Substitutions in a nanobody designed against a CesT family protein

The target is a Tir chaperone protein (CesT) family protein from Roseateles, possibly one domain of it.

Target sequence: MTSPLDTSTPTSDLSAALPAHVGPLLAHVHGLTRAAARALGMDADAAEQAARDGGLVLDGEAVLLSPVALASAQESKLVVSVTLGLRLGEMPPAALIALLAQAPGLLAVHGMTIGSDPDGMLALHRVVDAETASSESLVQDMLTARQLALLLQDAATPKEQ

Starting nanobody, numbered sequentially along the chain: QVQLQESGGGLVQPGGSLRLSCAASGFTISSNDMSWVRQAPGEGREWVSFILPHTGETYYADSVKGRFTIARDNVKNTLYLLMDSLKSDDTAVYYCAKIVVGDDDYDYGYWGQGTQVTVSS

Predicted starting complex, target first:
């Protein structure tokens, strides 16, 4: 196995082979993520790690910043995702139906939707224009999504009277 | 510790199909920029396919578009390259790579030993 730190491998030749707008998009989102993490009060080392991870932990819940490279750099998107802390396979069907019934309103009012990751963890997603997003707008989106996630978690838990 | 191990290569006739696997440890495939790269005899390394973290959007080099499919299995933490309609030009060592991204640039930070694919009649 070639060591990751071994420079004998000509990795620079391979980096030029990605579609022209994908590399710049990845770098841009990396910088936005680091700046957003700094704005949330993380120190420089933690913010750099968040940028490498493509996300951070806010109040104990994962927040992801995921680039989506579309046909052009100008059309490319950034997806802000906040976990709901609810696993699809562990929810009663009635709770899942009630949760999904809220999706049209979340989209219309907040520009957010409900989805799951590949492991079945439910999350809120907000799509923004990668080109015009700023660290300040992303922090606001994360905080809003987190607040909404808490409300949805509460609504998905049966209440006793 | 990041580790990548490719497998599934072999000898196949033109027009045939093959499925490559890349087992990953030390990181989660779905949260990382993952790529397949190949190196033909006497040539430099060529990017083949790329999959974005989380959303899983896929990209392909023009030479393989429509014939190859990159996929991942997050339960097994394994990346795949499904190769159809193989041509002699596809003969190469195939590598799985984890990309590392910085503010200004990106590079293939980690990759495995590769698996040989030979397309011969």
């Amino acid at each position: 196995m070639t060591s990751p730190l071994d420079t004998s491998t000509p990795t620079s030749d391979l980096s030029a082979a990605l579609p022209a707008h994908v590399g710049p998009l990845l770098a841009h989102v990396h910088g936005l993520t680091r700046a957003a993490a700094r704005a949330l009060g993380m120190d420089a080392d933690a913010a750099e790690q968040a940028a490498r991870d493509g996300g951070l932990v806010l109040d104990g819940e994962a927040v992801l910043l995921s680039p989506v490279a579309l046909a052009s750099a100008q059309e490319s998107k950034l997806v802000v995702s906040v976990t709901l802390g609810l696993r699809l396979g562990e929810m009663p069907p009635a709770a899942l139906i009630a949760l999904l019934a809220q999706a049209p309103g979340l989209l219309a009012v907040h520009g957010m939707t409900i989805g799951s990751d590949p492991d079945g963890m439910l999350a809120l997603h907000r799509v923004v224009d990668a080109e015009t997003a700023s660290s300040e707008s992303l922090v606001q989106d994360m905080l809003t999504a987190r607040q909404l996630a808490l409300l949805l978690q509460d609504a998905a838990t049966p209440k006793e009277q | 510790q990041v580790q990548l191990q490719e497998s599934g290569g072999g000898l196949v006739q033109p027009g045939g199909s093959l499925r490559l696997s890349c087992a990953a440890s030390g990181f989660t495939i779905s949260s990382n920029d993952m790529s397949w790269v190949r190196q033909a005899p006497g040539e430099g390394r060529e990017w083949v396919s790329f999959i974005l973290p989380h959303t899983g959007e896929t990209y392909y080099a023009d030479s393989v578009k429509g014939r190859f499919t990159i996929a991942r299995d997050n339960v097994k933490n394994t990346l795949y390259l499904l190769m159809d309609s193989l041509k002699s030009d596809d003969t190469a060592v195939y590598y799985c790579a984890k990309i590392v991204v910085g503010d200004d640039d990106y590079d293939y930070g980690y990759w495995g030993q590769g698996t040989q694919v030979t397309v011969s009649s």

All structures and binding outcomes here are computed predictions, not laboratory measurements.

What does Ile99Pro in the binder's CDR3 do for the starting design, which has no reliably modelled position on the target?

Prediction: The variant is a poorer predicted binder, so the starting design remains the reference, the best design so far. Neither is placed reliably enough for contacts to explain the difference.

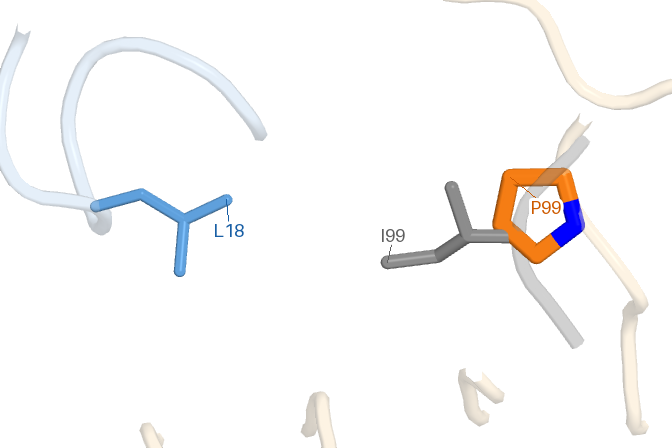
Ile99Pro with target Leu18; close-ups show the old side chain in gray, the new in orange and target residues in blue. Dashes in these pictures mark polar contacts in a single prediction; a bond that most other predictions lack is treated as absent in the text.

What about Ser31Arg in CDR1, where the serine likewise has no dependable contacts?

Prediction: Predicted affinity rises, and this variant becomes the reference. The binder now has a defined placement, with its arginine grazing target Asp53 and Leu64. A long, positive side chain may suit this acidic neighborhood.

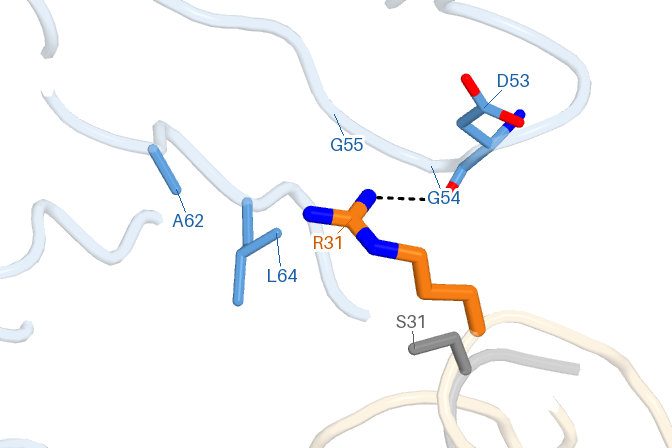
Ser31Arg with target Asp53, Gly54 and Leu64.

In CDR3, Tyr106 rests against target Leu5, Leu18 and Gly23 and hydrogen-bonds to the Leu18 backbone. How does Tyr106Ile fare?

Prediction: It is disfavored by the calculation. The binder's placement becomes uncertain again, probably because isoleucine offers neither the broad ring nor the hydrogen-bonding hydroxyl.

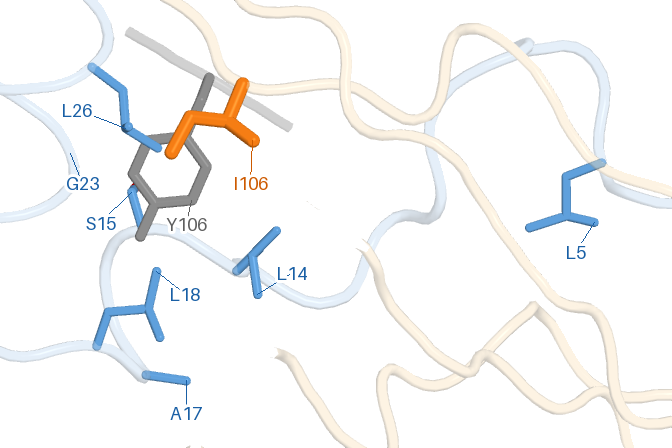
Tyr106Ile with target Leu5, Leu18 and Gly23.

The binder's neighboring Asp105 only brushes target Ala27. What follows from Asp105Gly?

Prediction: Predicted affinity falls, and aspartate stays. The variant has no dependable placement. So faint a contact hardly explains this, though glycine may loosen the loop in a still fragile interface.

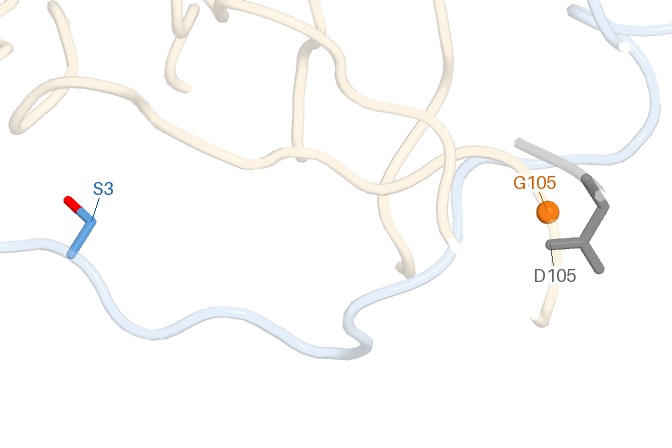
Asp105Gly with target Ser3.

What happens with Pro53Arg in CDR2, where proline lightly touches target Ser66 and Pro67?

Prediction: The variant is a better predicted binder and becomes the reference. The binder shifts, bringing its Arg53 against target Pro67 and its Glu57 against target Val68. Replacing the rigid proline may let the loop settle along this strand.

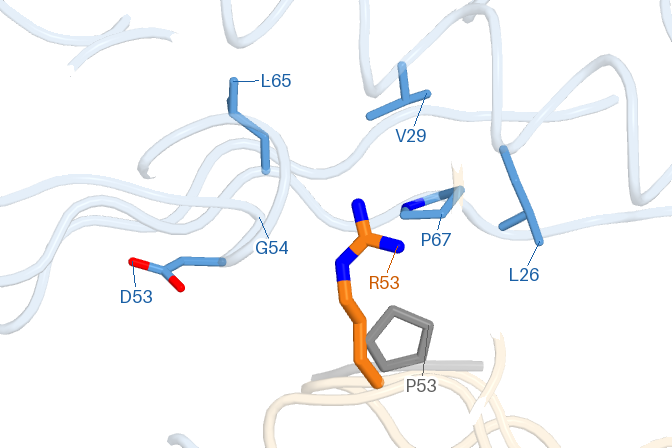
Pro53Arg with target Asp53, Leu65 and Pro67.

Asp33 in CDR1 makes marginal contact with target Leu26. How does Asp33Tyr compare?

Prediction: The calculation favors it, and it is carried forward. The ring lies against target Leu26 and Pro67, while binder Arg53 leaves Pro67 to hydrogen-bond with the backbone of target Ala51 and Arg52. This nonpolar patch probably prefers an uncharged neighbor to a carboxylate.

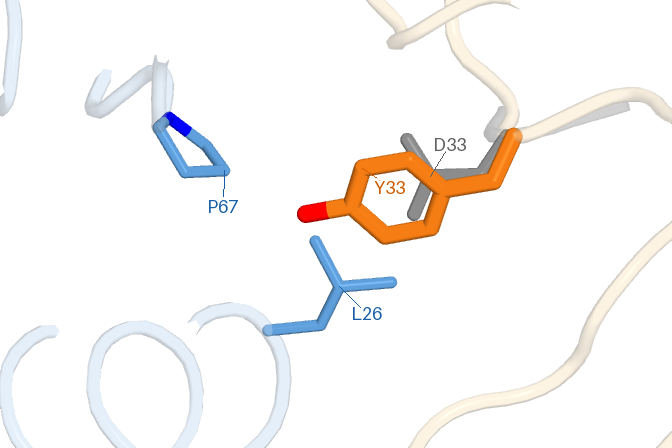
Asp33Tyr with target Leu26 and Pro67.

What if Tyr33Thr then replaces that ring on target Leu26 and Pro67 with a small side chain?

Prediction: Predicted affinity is about the same, and the reference keeps tyrosine. Threonine makes no persistent contact, but binder Phe50 meets target Pro19, and binder Arg53 moves its hydrogen bonding to the backbone of target Leu65. The earlier gain may therefore owe more to removing aspartate than to adding a ring.

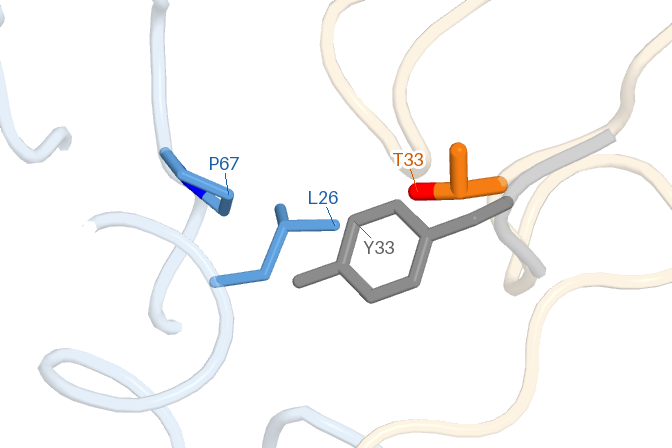
Tyr33Thr with target Leu26 and Pro67.

Binder Asp105 still only skims target Ala27. What does Asp105Gly do in the present reference?

Prediction: This time the calculation shows no real preference, and the variant is set aside. Glycine also skims Ala27, and binder Asp103 no longer sits near the like-charged target Glu48. A better-anchored interface may tolerate flexibility that the earlier one could not.

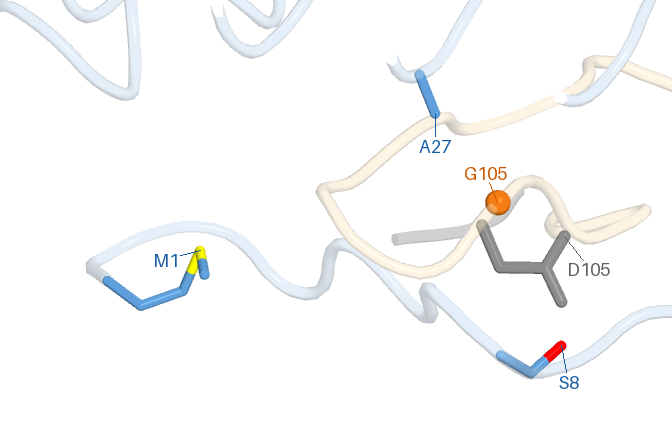
Asp105Gly with target Met1, Ser8 and Ala27.

Leu52 in CDR2 sits against target Pro67 and Val68. What comes of Leu52Tyr?

Prediction: The variant is a comparable predicted binder, so leucine stays. Tyrosine keeps those contacts and also reaches target Leu25 and Leu26. The site seems to have room for a ring, but wider contact brings no evident benefit.

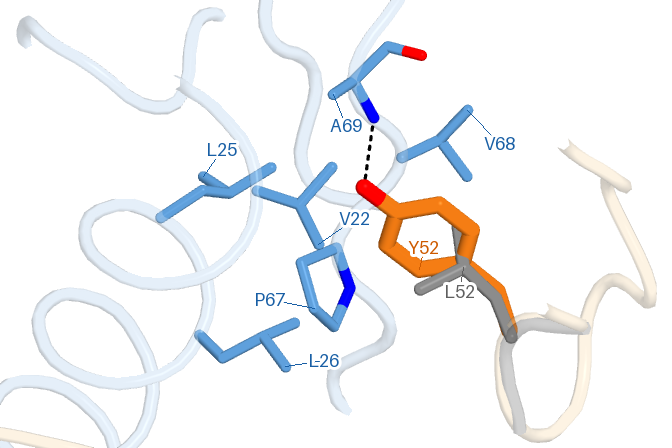
Leu52Tyr with target Leu25, Leu26, Pro67 and Val68.

By now, binder Arg31 forms a salt bridge with target Asp119. How does Arg31Tyr fare?

Prediction: Predicted affinity holds level, and arginine is retained. Tyrosine hydrogen-bonds to target Asp119 and leans on Pro118, while binder Arg53 loses its bond to target Ala51. The new contacts plausibly offset those lost.

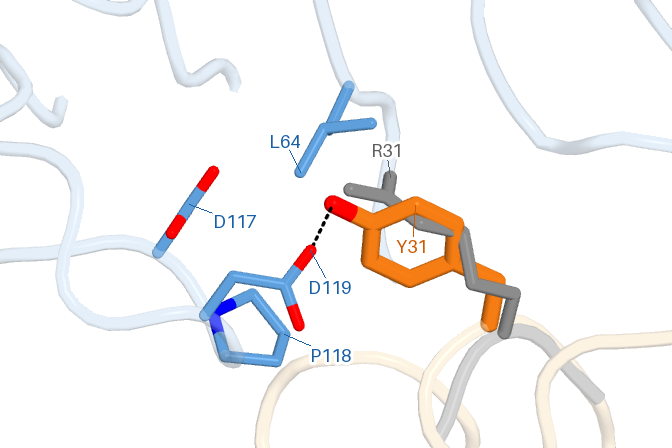
Arg31Tyr with target Asp117, Pro118 and Asp119.

Val101 in CDR3 nestles against Leu26, Ala27 and His30 on a target helix. What is the effect of Val101Leu?

Prediction: The result is a poorer predicted binder, which is dropped. Leucine keeps target Leu26 and His30 but loses Ala27. Binder Glu57 comes off target Val68, although the backbone of binder Arg45 gains a hydrogen bond to target Ser15. Compact valine probably fits the helix face better.

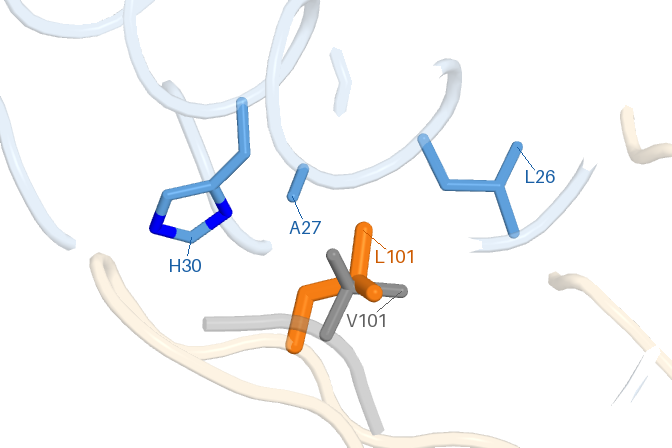
Val101Leu with target Leu26, Ala27 and His30.

What if Arg31His alters the binder residue that pairs with target Asp119?

Prediction: The calculation rates the two about equally, leaving the reference unchanged. Histidine hydrogen-bonds to Asp119, and the binder's Arg45 backbone bonds to target Ser15. As with tyrosine, a hydrogen bond appears able to stand in for the salt bridge.

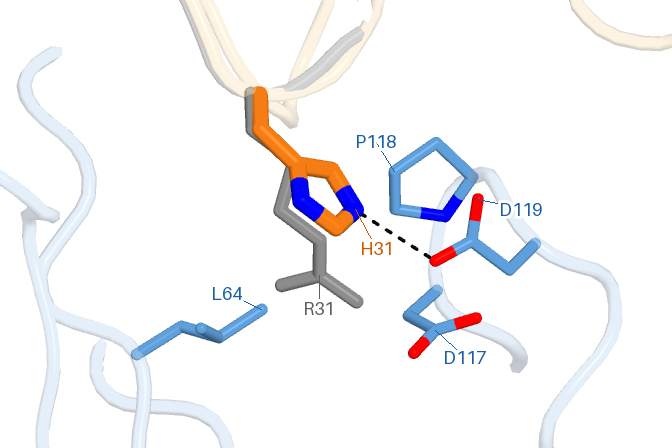
Arg31His with target Asp117, Pro118 and Asp119.

Glu57 in CDR2 lies against target Val68, while Gly109 in CDR3 has no lasting target contact. What do Glu57Gln and Gly109Ala do together?

Prediction: Predicted affinity rises, and both enter the reference. Gln57 only grazes Val68, Ala109 still has no stable partner, and the binder's Arg45 backbone gains a hydrogen bond to target Asp13. Removing a negative charge or stiffening CDR3 could help, but neither substitution can be credited alone.

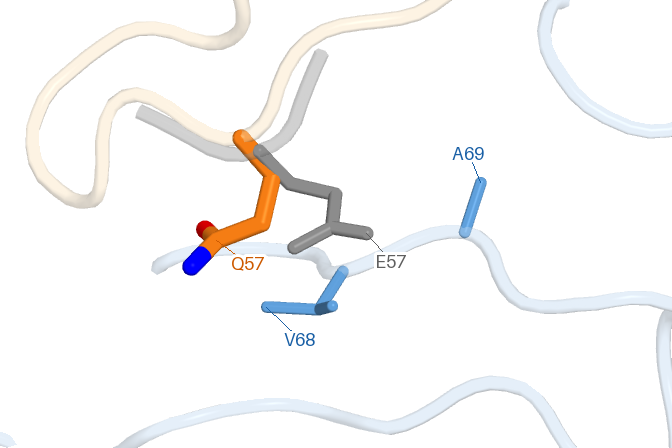
Glu57Gln with target Val68 and Ala69.

Gly102 in CDR3 is just within reach of target Ala27 and His30. How does Gly102Leu compare?

Prediction: It is a similar predicted binder and is not adopted. Leucine only brushes those residues and target Arg52. Binder Val37 gains contact with target Ala16, but the backbones of binder Arg45 and Val101 lose hydrogen bonds to target Asp13 and His30, respectively. Gains and losses may cancel.

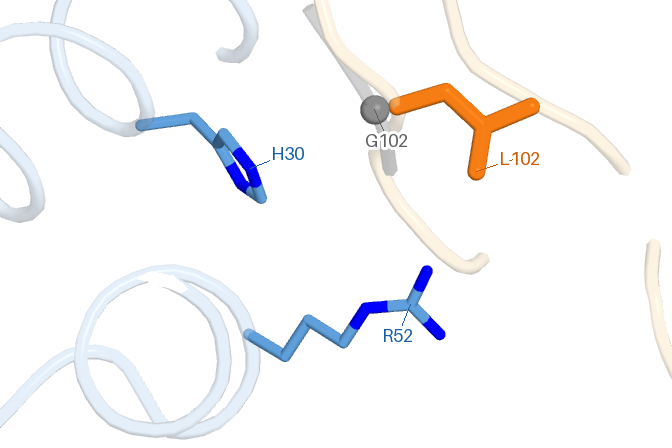
Gly102Leu with target His30 and Arg52.

Binder Ile99 now rests on target Leu18. What does Ile99Leu change?

Prediction: Predicted affinity scarcely moves, and isoleucine stays. Leucine touches target Leu18 and Leu26 only lightly. Binder Val101 loses its packing on target Ala27, perhaps balanced by binder Asp103 no longer lying close to target Glu48.

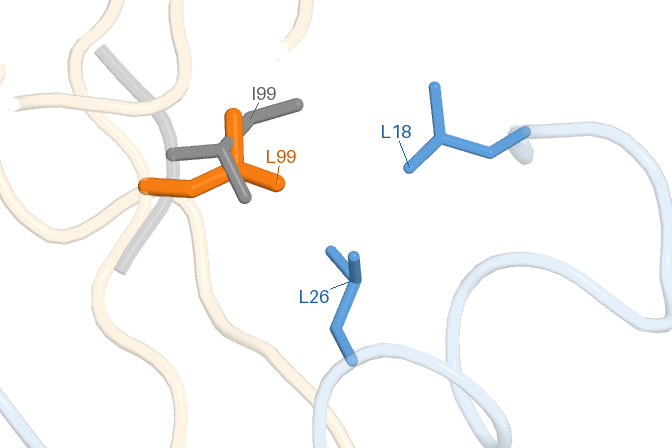
Ile99Leu with target Leu18 and Leu26.

Binder Leu52 currently contacts target Val68. What happens with Leu52Arg?

Prediction: Predicted affinity falls sharply, and the variant is discarded. The arginine hydrogen-bonds to the backbone of target Pro67, and the binder shifts, picking up target Ala17 and Leu70. Its Ser30, Arg31 and Arg45 lose their respective contacts with target Pro118, Asp119 and Asp13. Since tyrosine is tolerated here, charge on a nonpolar surface is a likelier cause than size.

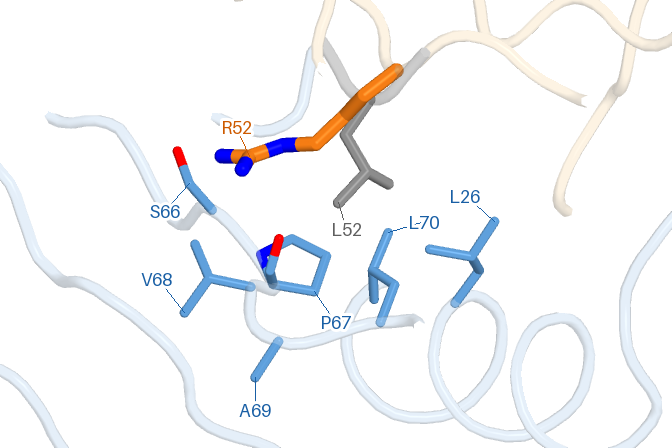
Leu52Arg with target Pro67, Val68 and Leu70.

Binder Arg31 forms salt bridges with target Asp117 and Asp119. Tyr108 in CDR3 lies against target Pro10 and Ala16 and hydrogen-bonds to the Ala16 backbone. How does Arg31Leu with Tyr108Ile fare?

Prediction: The pair is strongly disfavored by the calculation, and neither is kept. Both new residues lack stable target contacts. The binder shifts, forming new contacts with target Ala16 and Ala17, while its Ser30 leaves target Pro118 and its Arg45 loses bonds to target Asp13 and Ala16. Losing polar anchors is a plausible cause, but each substitution's share is unknown.

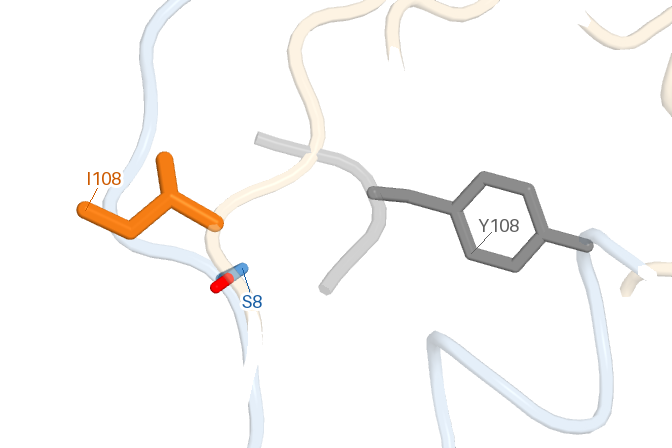
Tyr108Ile with target Ser8, the old binder laid onto the new pose.

Binder Asp105 remains in slight contact with target Ala27. What about Asp105Glu?

Prediction: Predicted affinity is essentially unchanged, and the reference stands. Glutamate keeps the charge but finds no regular partner, suggesting that this side chain contributes little directly.

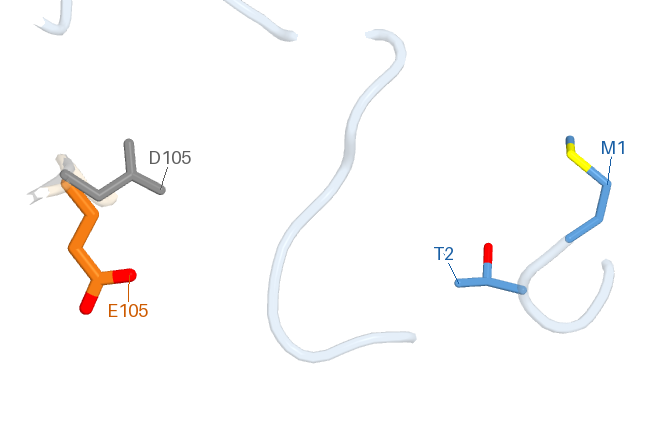
Asp105Glu with target Met1 and Thr2.

Which design comes out best overall? It carries Ser31Arg, Asp33Tyr, Pro53Arg, Glu57Gln and Gly109Ala, and is a far better predicted binder than the start, with a confidently modelled interface.

Final sequence: QVQLQESGGGLVQPGGSLRLSCAASGFTISRNYMSWVRQAPGEGREWVSFILRHTGQTYYADSVKGRFTIARDNVKNTLYLLMDSLKSDDTAVYYCAKIVVGDDDYDYAYWGQGTQVTVSS

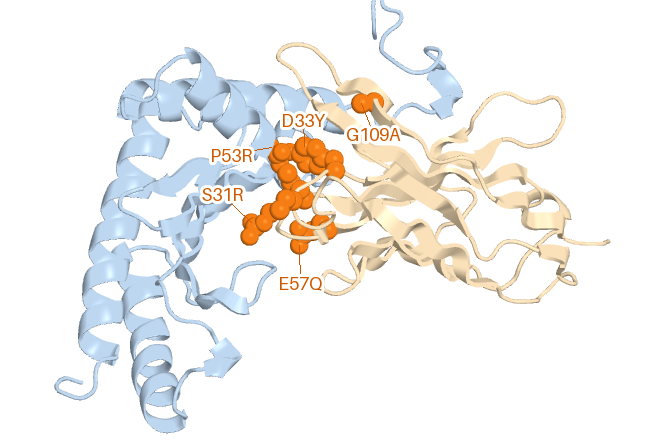
The whole final complex, with the target pale blue, the binder pale orange and side chains that differ from the start as orange spheres.

What does this target want from a binder? The predictions favor a nonpolar center edged by polar anchors. In the center, the binder does best with an uncharged residue at 33 near target Leu26 and Pro67, leucine or tyrosine at 52 on target Val68, and compact valine at 101 against the helix. Binder Trp47, Phe50 and Ile99 cover target Leu18, with leucine also acceptable at 99. Binder Tyr106 and Tyr108 combine ring packing with hydrogen bonds to the target backbone.

Around this, the calculation favors a hydrogen-bond donor at binder position 31 that reaches target Asp119, whether arginine, histidine or tyrosine, and arginine at 53 to meet the backbone of target Ala51 and Arg52. Binder Gln57 and Ala109 are supported only as a pair. Other modelled anchors, untested by substitution, include the framework backbone at Arg45 and Trp47 along target Ser15 and Ala16, binder His54 with target Ser66, and binder Asp103 with target Arg34.

The predictions argue against aspartate at binder position 33, arginine at 52, proline at 53 or 99, leucine at 101, isoleucine at 106, and aliphatic replacements at 31 and 108 together. Glycine at 105 is disfavored in an early design and tolerated once the interface is better established.